Side-chain swaps in a minibinder against a Vulcanisaeta MoaD family protein

A phenylalanine on the first strand of the target, a MoaD family protein from Vulcanisaeta, lay at the center of the site, with several side chains of an 83-residue minibinder gathered around it. All structures and binding effects described here came from computation, and none was measured.

Target sequence: MRIKVKFFGDLYELVGAFRIELETPNGLSIRDLIDLISHTFNPKFAEAVLDGDGRLRGEYVVLVNGKAIEWLNGLATKLNDNDEVVFLPPAEGG

Starting binder: MKVIKVKIIETEDGFKVPAIGVSGSEIEDLIEQVEFFKELIKDKNKEIKENGDSEKARKLVLRLKNLLVEAIEKIEELEKKEQ

That phenylalanine was F8, and it met Q33, F36 and F37 of the binder's first helix. The second helix lay along target L88, P89 and A91. Each candidate was built on the baseline, the best design up to that point, and compared with it.

Candidate 1, with D to E at position 29, was predicted to underperform the baseline. In the first helix, D29 had rested against target Y12 and hydrogen-bonded to it, whereas the variant could not be placed reliably on the target. The charge was unchanged, so the extra methylene may have carried the carboxylate past its partner.

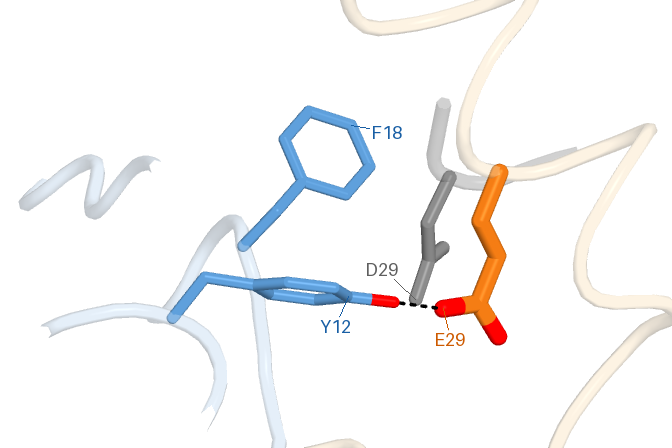
D to E at binder position 29 near target Y12 and F18, with the old side chain gray, the new one orange and target residues blue. Each close-up shows one of several predicted models, with close polar atoms joined by dashes; the text counts only contacts that most of the models share.

Candidate 2 combined V to W at position 6 with L to Q at position 67, and its predicted binding was probably looser. V6, in the first strand, had only grazed target I20, while L67, in the second helix, had lain against target P89 and A91. The new complex was uncertain. A polar amide plausibly suited that nonpolar patch poorly, but the bulky tryptophan could also have been responsible.

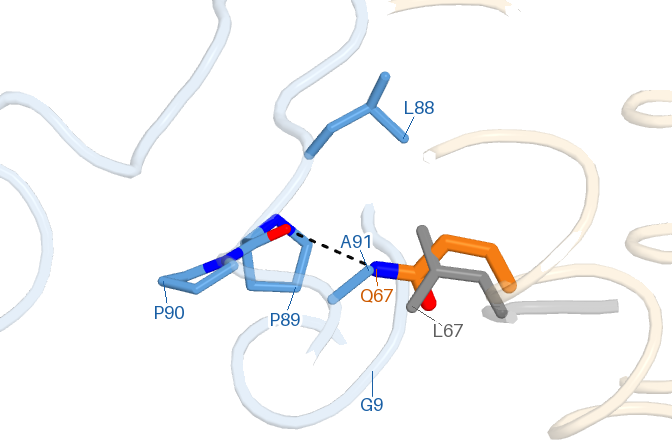
L to Q at position 67, beside target L88, P89 and A91.

For candidate 3, with K to L at position 16, F to D at position 36 and R to K at position 63, the prediction was poorer binding. K16 had been marginal to target T40. F36 had covered target K6, F8 and V86, and R63 had hydrogen-bonded to the backbone of target E59 and P89 while lying across V61 and L88. No dependable binding mode emerged. A carboxylate on the largely hydrophobic surface under F36 was a plausible cause, though no swap was isolated.

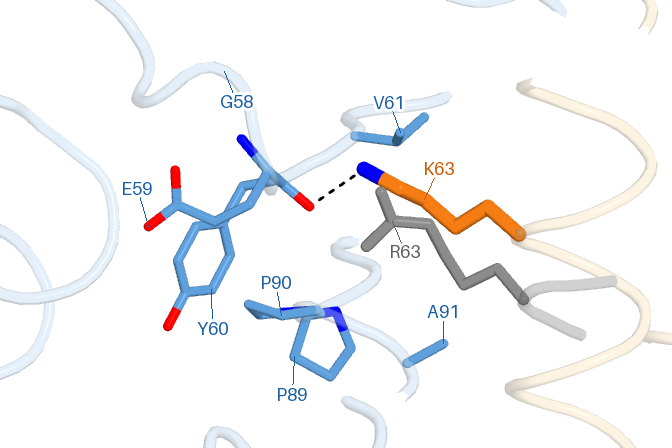
R to K at position 63, with target E59, V61 and P89.

The modelled complex of candidate 4, bearing L to V at position 67, was likely looser than that of the baseline. Leucine had reached target P89 and A91, but with valine the binder's position became uncertain. Hydrophobicity alone thus seemed insufficient, and leucine's length or shape probably mattered.

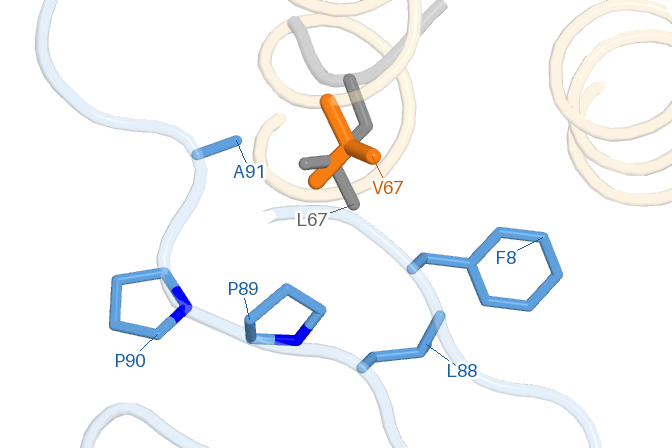
L to V at position 67, facing target L88, P89 and A91.

With F to L at position 36 and K to T at position 44, candidate 5 was expected to bind less avidly. It yielded no trustworthy arrangement. Leucine offered less surface than the ring that had spanned target K6, F8 and V86, and threonine was probably too short for the hydrogen bond K44 had made to the backbone of target G66. Either change could have accounted for the result.

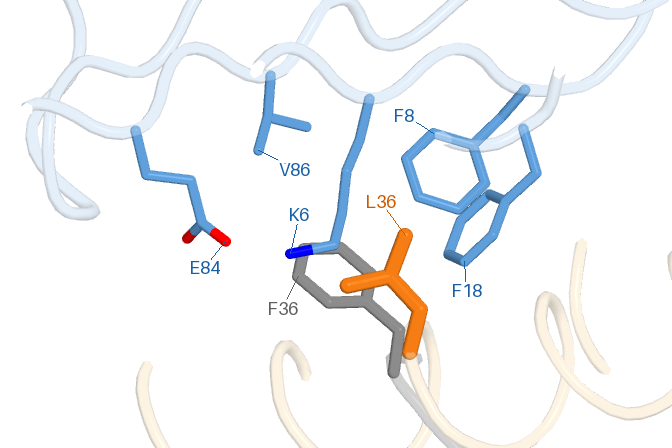
F to L at position 36, overlaid on the earlier pose with target K6, F8 and V86.

Candidate 6, carrying D to A at position 29 and L to I at position 67, fell short of the baseline in predicted binding. Its placement was also unresolved. Alanine could not keep the hydrogen bond to target Y12, and isoleucine, branched near the backbone like valine, may have fitted poorly against target P89 and A91. The two effects could not be separated.

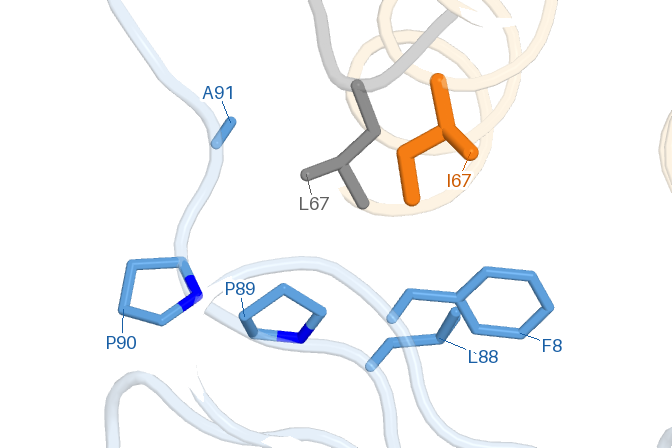
L to I at position 67, near target L88, P89 and A91.

Candidate 7 paired Q to M at position 33 with N to A at position 66 and was probably indistinguishable from the baseline in predicted affinity. Methionine kept glutamine's contacts with target F8 and F18 and added Y12. Alanine gave up a hydrogen bond to the backbone of target E92 and only brushed A91. The changes may have canceled, or each may have mattered little. Neither was kept.

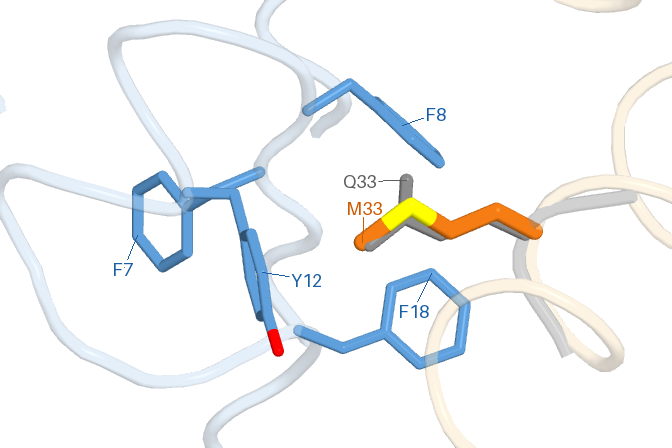
Q to M at position 33, among target F8, Y12 and F18.

For candidate 8, K to Y at position 2 left predicted binding unaffected. Neither side chain in this N-terminal loop made lasting contact with the target, which probably explained the result, and the baseline stood.

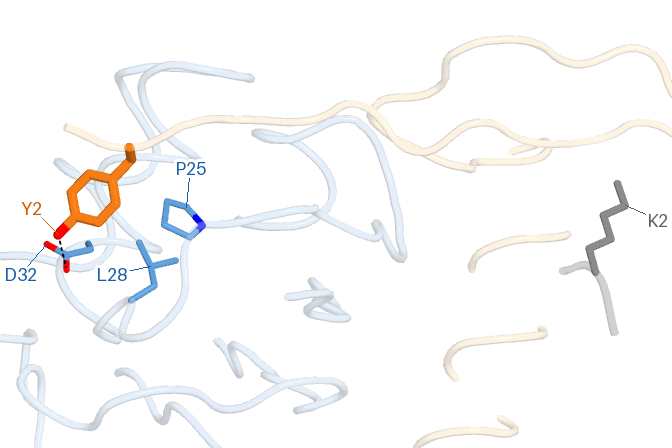
K to Y at position 2, with the old binder overlaid on the new pose and target P25, L28 and D32 drawn.

Candidate 9 bore F to D at position 15 and P to K at position 18, and its modelled complex was likely tighter. Both swaps were in the second strand. F15 had touched target H39, whereas D15 lay against P25. P18 had made no steady contact, but K18 leaned on target E23 and formed a backbone hydrogen bond with it. Nearby, binder I20 paired its backbone with target E21, and binder V17 and A19 reached target T24 and F41, respectively. Proline lacks an amide hydrogen, so its removal may have freed the strand to pair with the target's sheet, although it was not tested alone. This became the baseline.

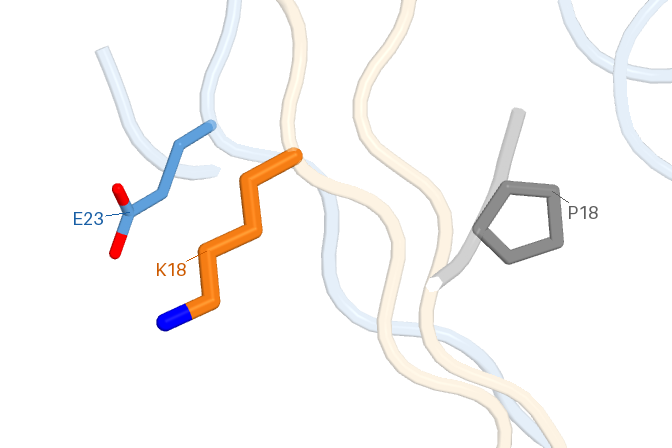
P to K at position 18 beside target E23, with the old binder overlaid on the new pose.

With E to I at position 32 and L to Y at position 67, candidate 10 was predicted to hold the target less avidly. In the baseline, E32 had touched target F18 and formed a salt bridge with R19, and L67 had fitted against target L88, P89 and A91. The variant's pose was doubtful. Isoleucine could not form the salt bridge, and tyrosine may have been too large for the patch.

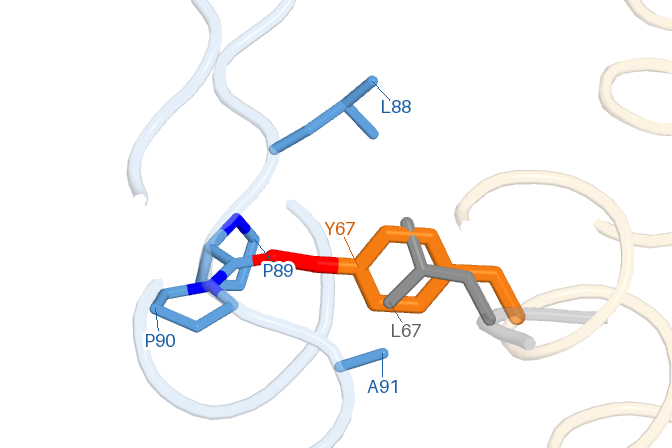
L to Y at position 67, against target L88, P89 and A91.

Candidate 11, with F to L at position 37, was predicted to outbind the baseline and replaced it. Leucine touched target F8 just as phenylalanine had. Elsewhere, binder F36 gained contact with target E84, and binder K56 lost contact with target W71. The smaller side chain may have let the helix settle differently, but the contacts did not clearly explain the gain.

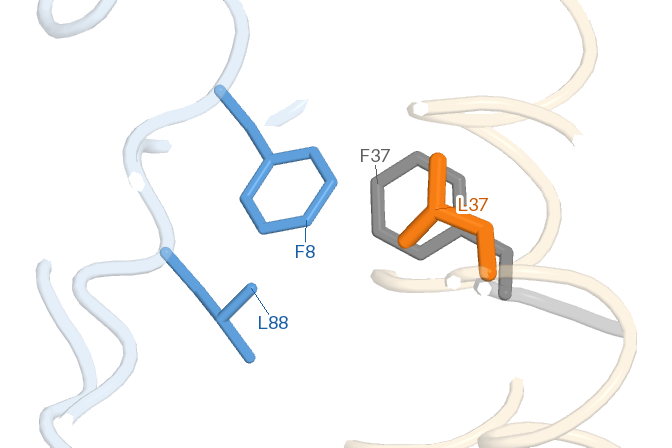
F to L at position 37, next to target F8 and L88.

Candidate 12 combined V to T at position 3, G to I at position 21 and R to K at position 63, and its predicted binding was probably tighter. Position 3 stayed clear of the target, and K63 reproduced arginine's contacts, suggesting that lysine had not been the main problem in candidate 3. Where glycine had skimmed target R19 and I20, isoleucine lay against target I20 and F41, making this added hydrophobic surface the likeliest contributor. Binder N66 recovered its hydrogen bond to the backbone of target E92, while binder K7 and A19 lost touch with target T40 and F41, respectively. All three swaps were carried forward.

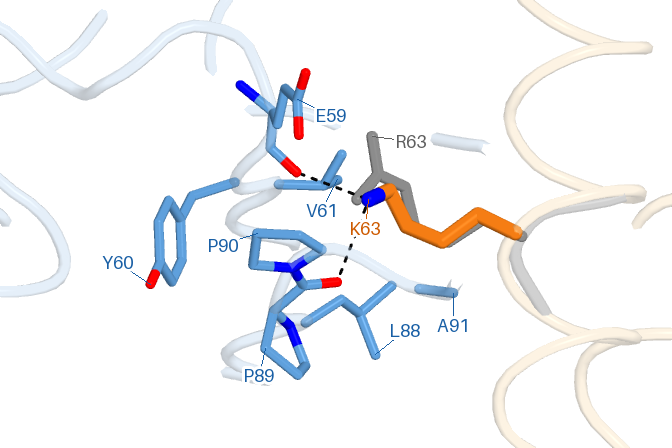
R to K at position 63, alongside target E59, V61, L88 and P89.

For candidate 13, with A to V at position 19 and V to F at position 22, the prediction was improved binding. Alanine had scarcely reached target E21 and L22, whereas valine nestled against L22, T40 and F41. Binder F22 kept the contact with target R19, added a backbone hydrogen bond to it and extended to E21. Binder V17 gained target L22, binder I20 gained target E21 and E23, and binder K2 no longer sat near the like charge of target R19. Together the swaps appeared to seat the strand more fully, and both entered the baseline.

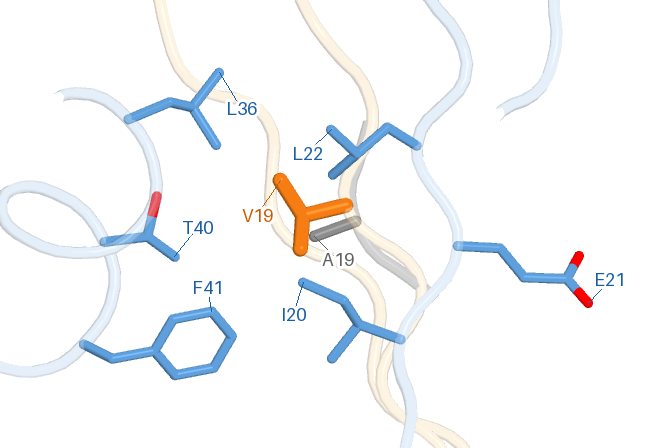
A to V at position 19, with target L22, T40 and F41.

The modelled complex of candidate 14, bearing I to L at position 21 and E to V at position 70, was likely looser. Leucine retained contact with target I20 and F41, but V70 drew back from target A91, which glutamate had touched, and binder I20 lost target E23. Either the shorter reach at position 70 or leucine's weaker preference for strands could have contributed.

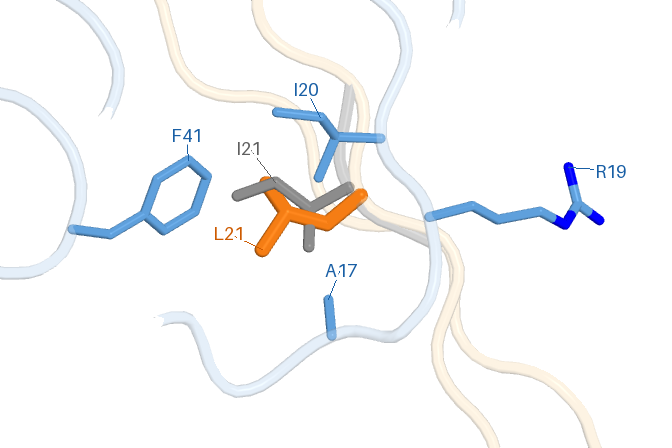
I to L at position 21, near target I20 and F41.

With M to S at position 1 and S to R at position 23, candidate 15 was expected to bind more avidly, and it became the baseline. Position 1 had no stable target contact before or after. S23 had just reached target G16 and A17, whereas R23 hydrogen-bonded to the backbone of G16, the more plausible source of the gain.

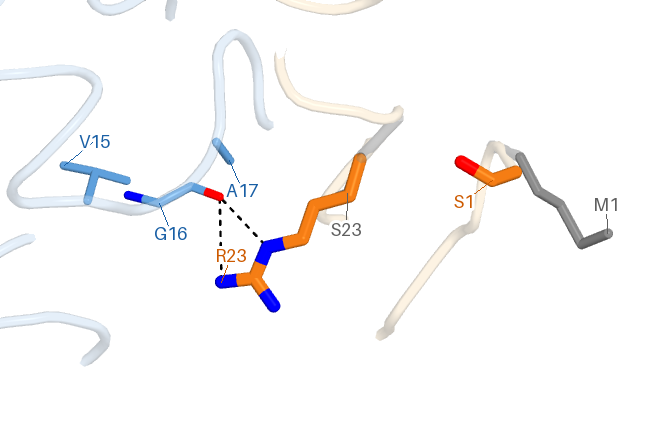
S to R at position 23 and M to S at position 1, with target V15, G16 and A17.

Candidate 16, carrying K to E at position 5, T to K at position 11 and Q to M at position 33, matched the baseline in predicted binding and was not adopted. Position 5 remained off the interface, and K11 made only a glancing new contact with target L28. Methionine met target F8, Y12 and F18, as glutamine by then did, again suggesting that either residue could serve.

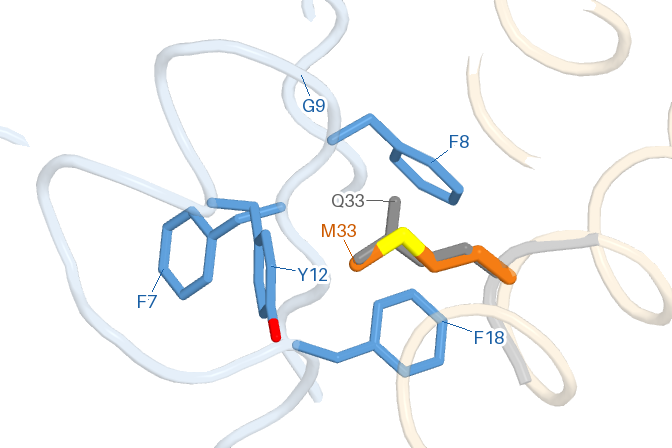
Q to M at position 33, with target F8, Y12 and F18.

The best design overall was candidate 15, which had a confidently modelled interface and was predicted to bind far better than the starting binder.

Final binder: SKTIKVKIIETEDGDKVKVIIFRGSEIEDLIEQVEFLKELIKDKNKEIKENGDSEKARKLVLKLKNLLVEAIEKIEELEKKEQ

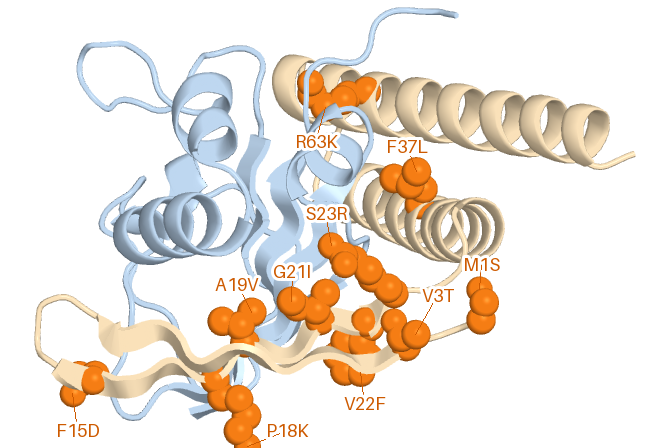
The final complex, with the target pale blue, the binder pale orange and side chains that differ from the start as orange spheres.

The predictions favored a binder strand paired with target R19, E21 and E23 through the backbones of binder F22, I20 and K18. Branched hydrophobic residues at binder positions 19 and 21 covered target I20, L22, T40 and F41, while D15 and R23 supplied hydrogen bonds at either end. These features arrived in combinations, so their individual shares remained uncertain.

In the helices, the favored set was a short carboxylate at position 29 for target Y12, glutamate at 32 for target R19, phenylalanine at 36 and leucine at 37 around target F8, and lysine at 44 for the backbone of target G66. Position 63 accommodated arginine or lysine against the backbone of target E59 and P89, and position 67 favored leucine over target L88, P89 and A91. The predictions argued most directly against glutamate at 29 and valine at 67. Combined swaps also cautioned against proline in the pairing strand, smaller or charged residues at 36 and the other replacements tried for L67.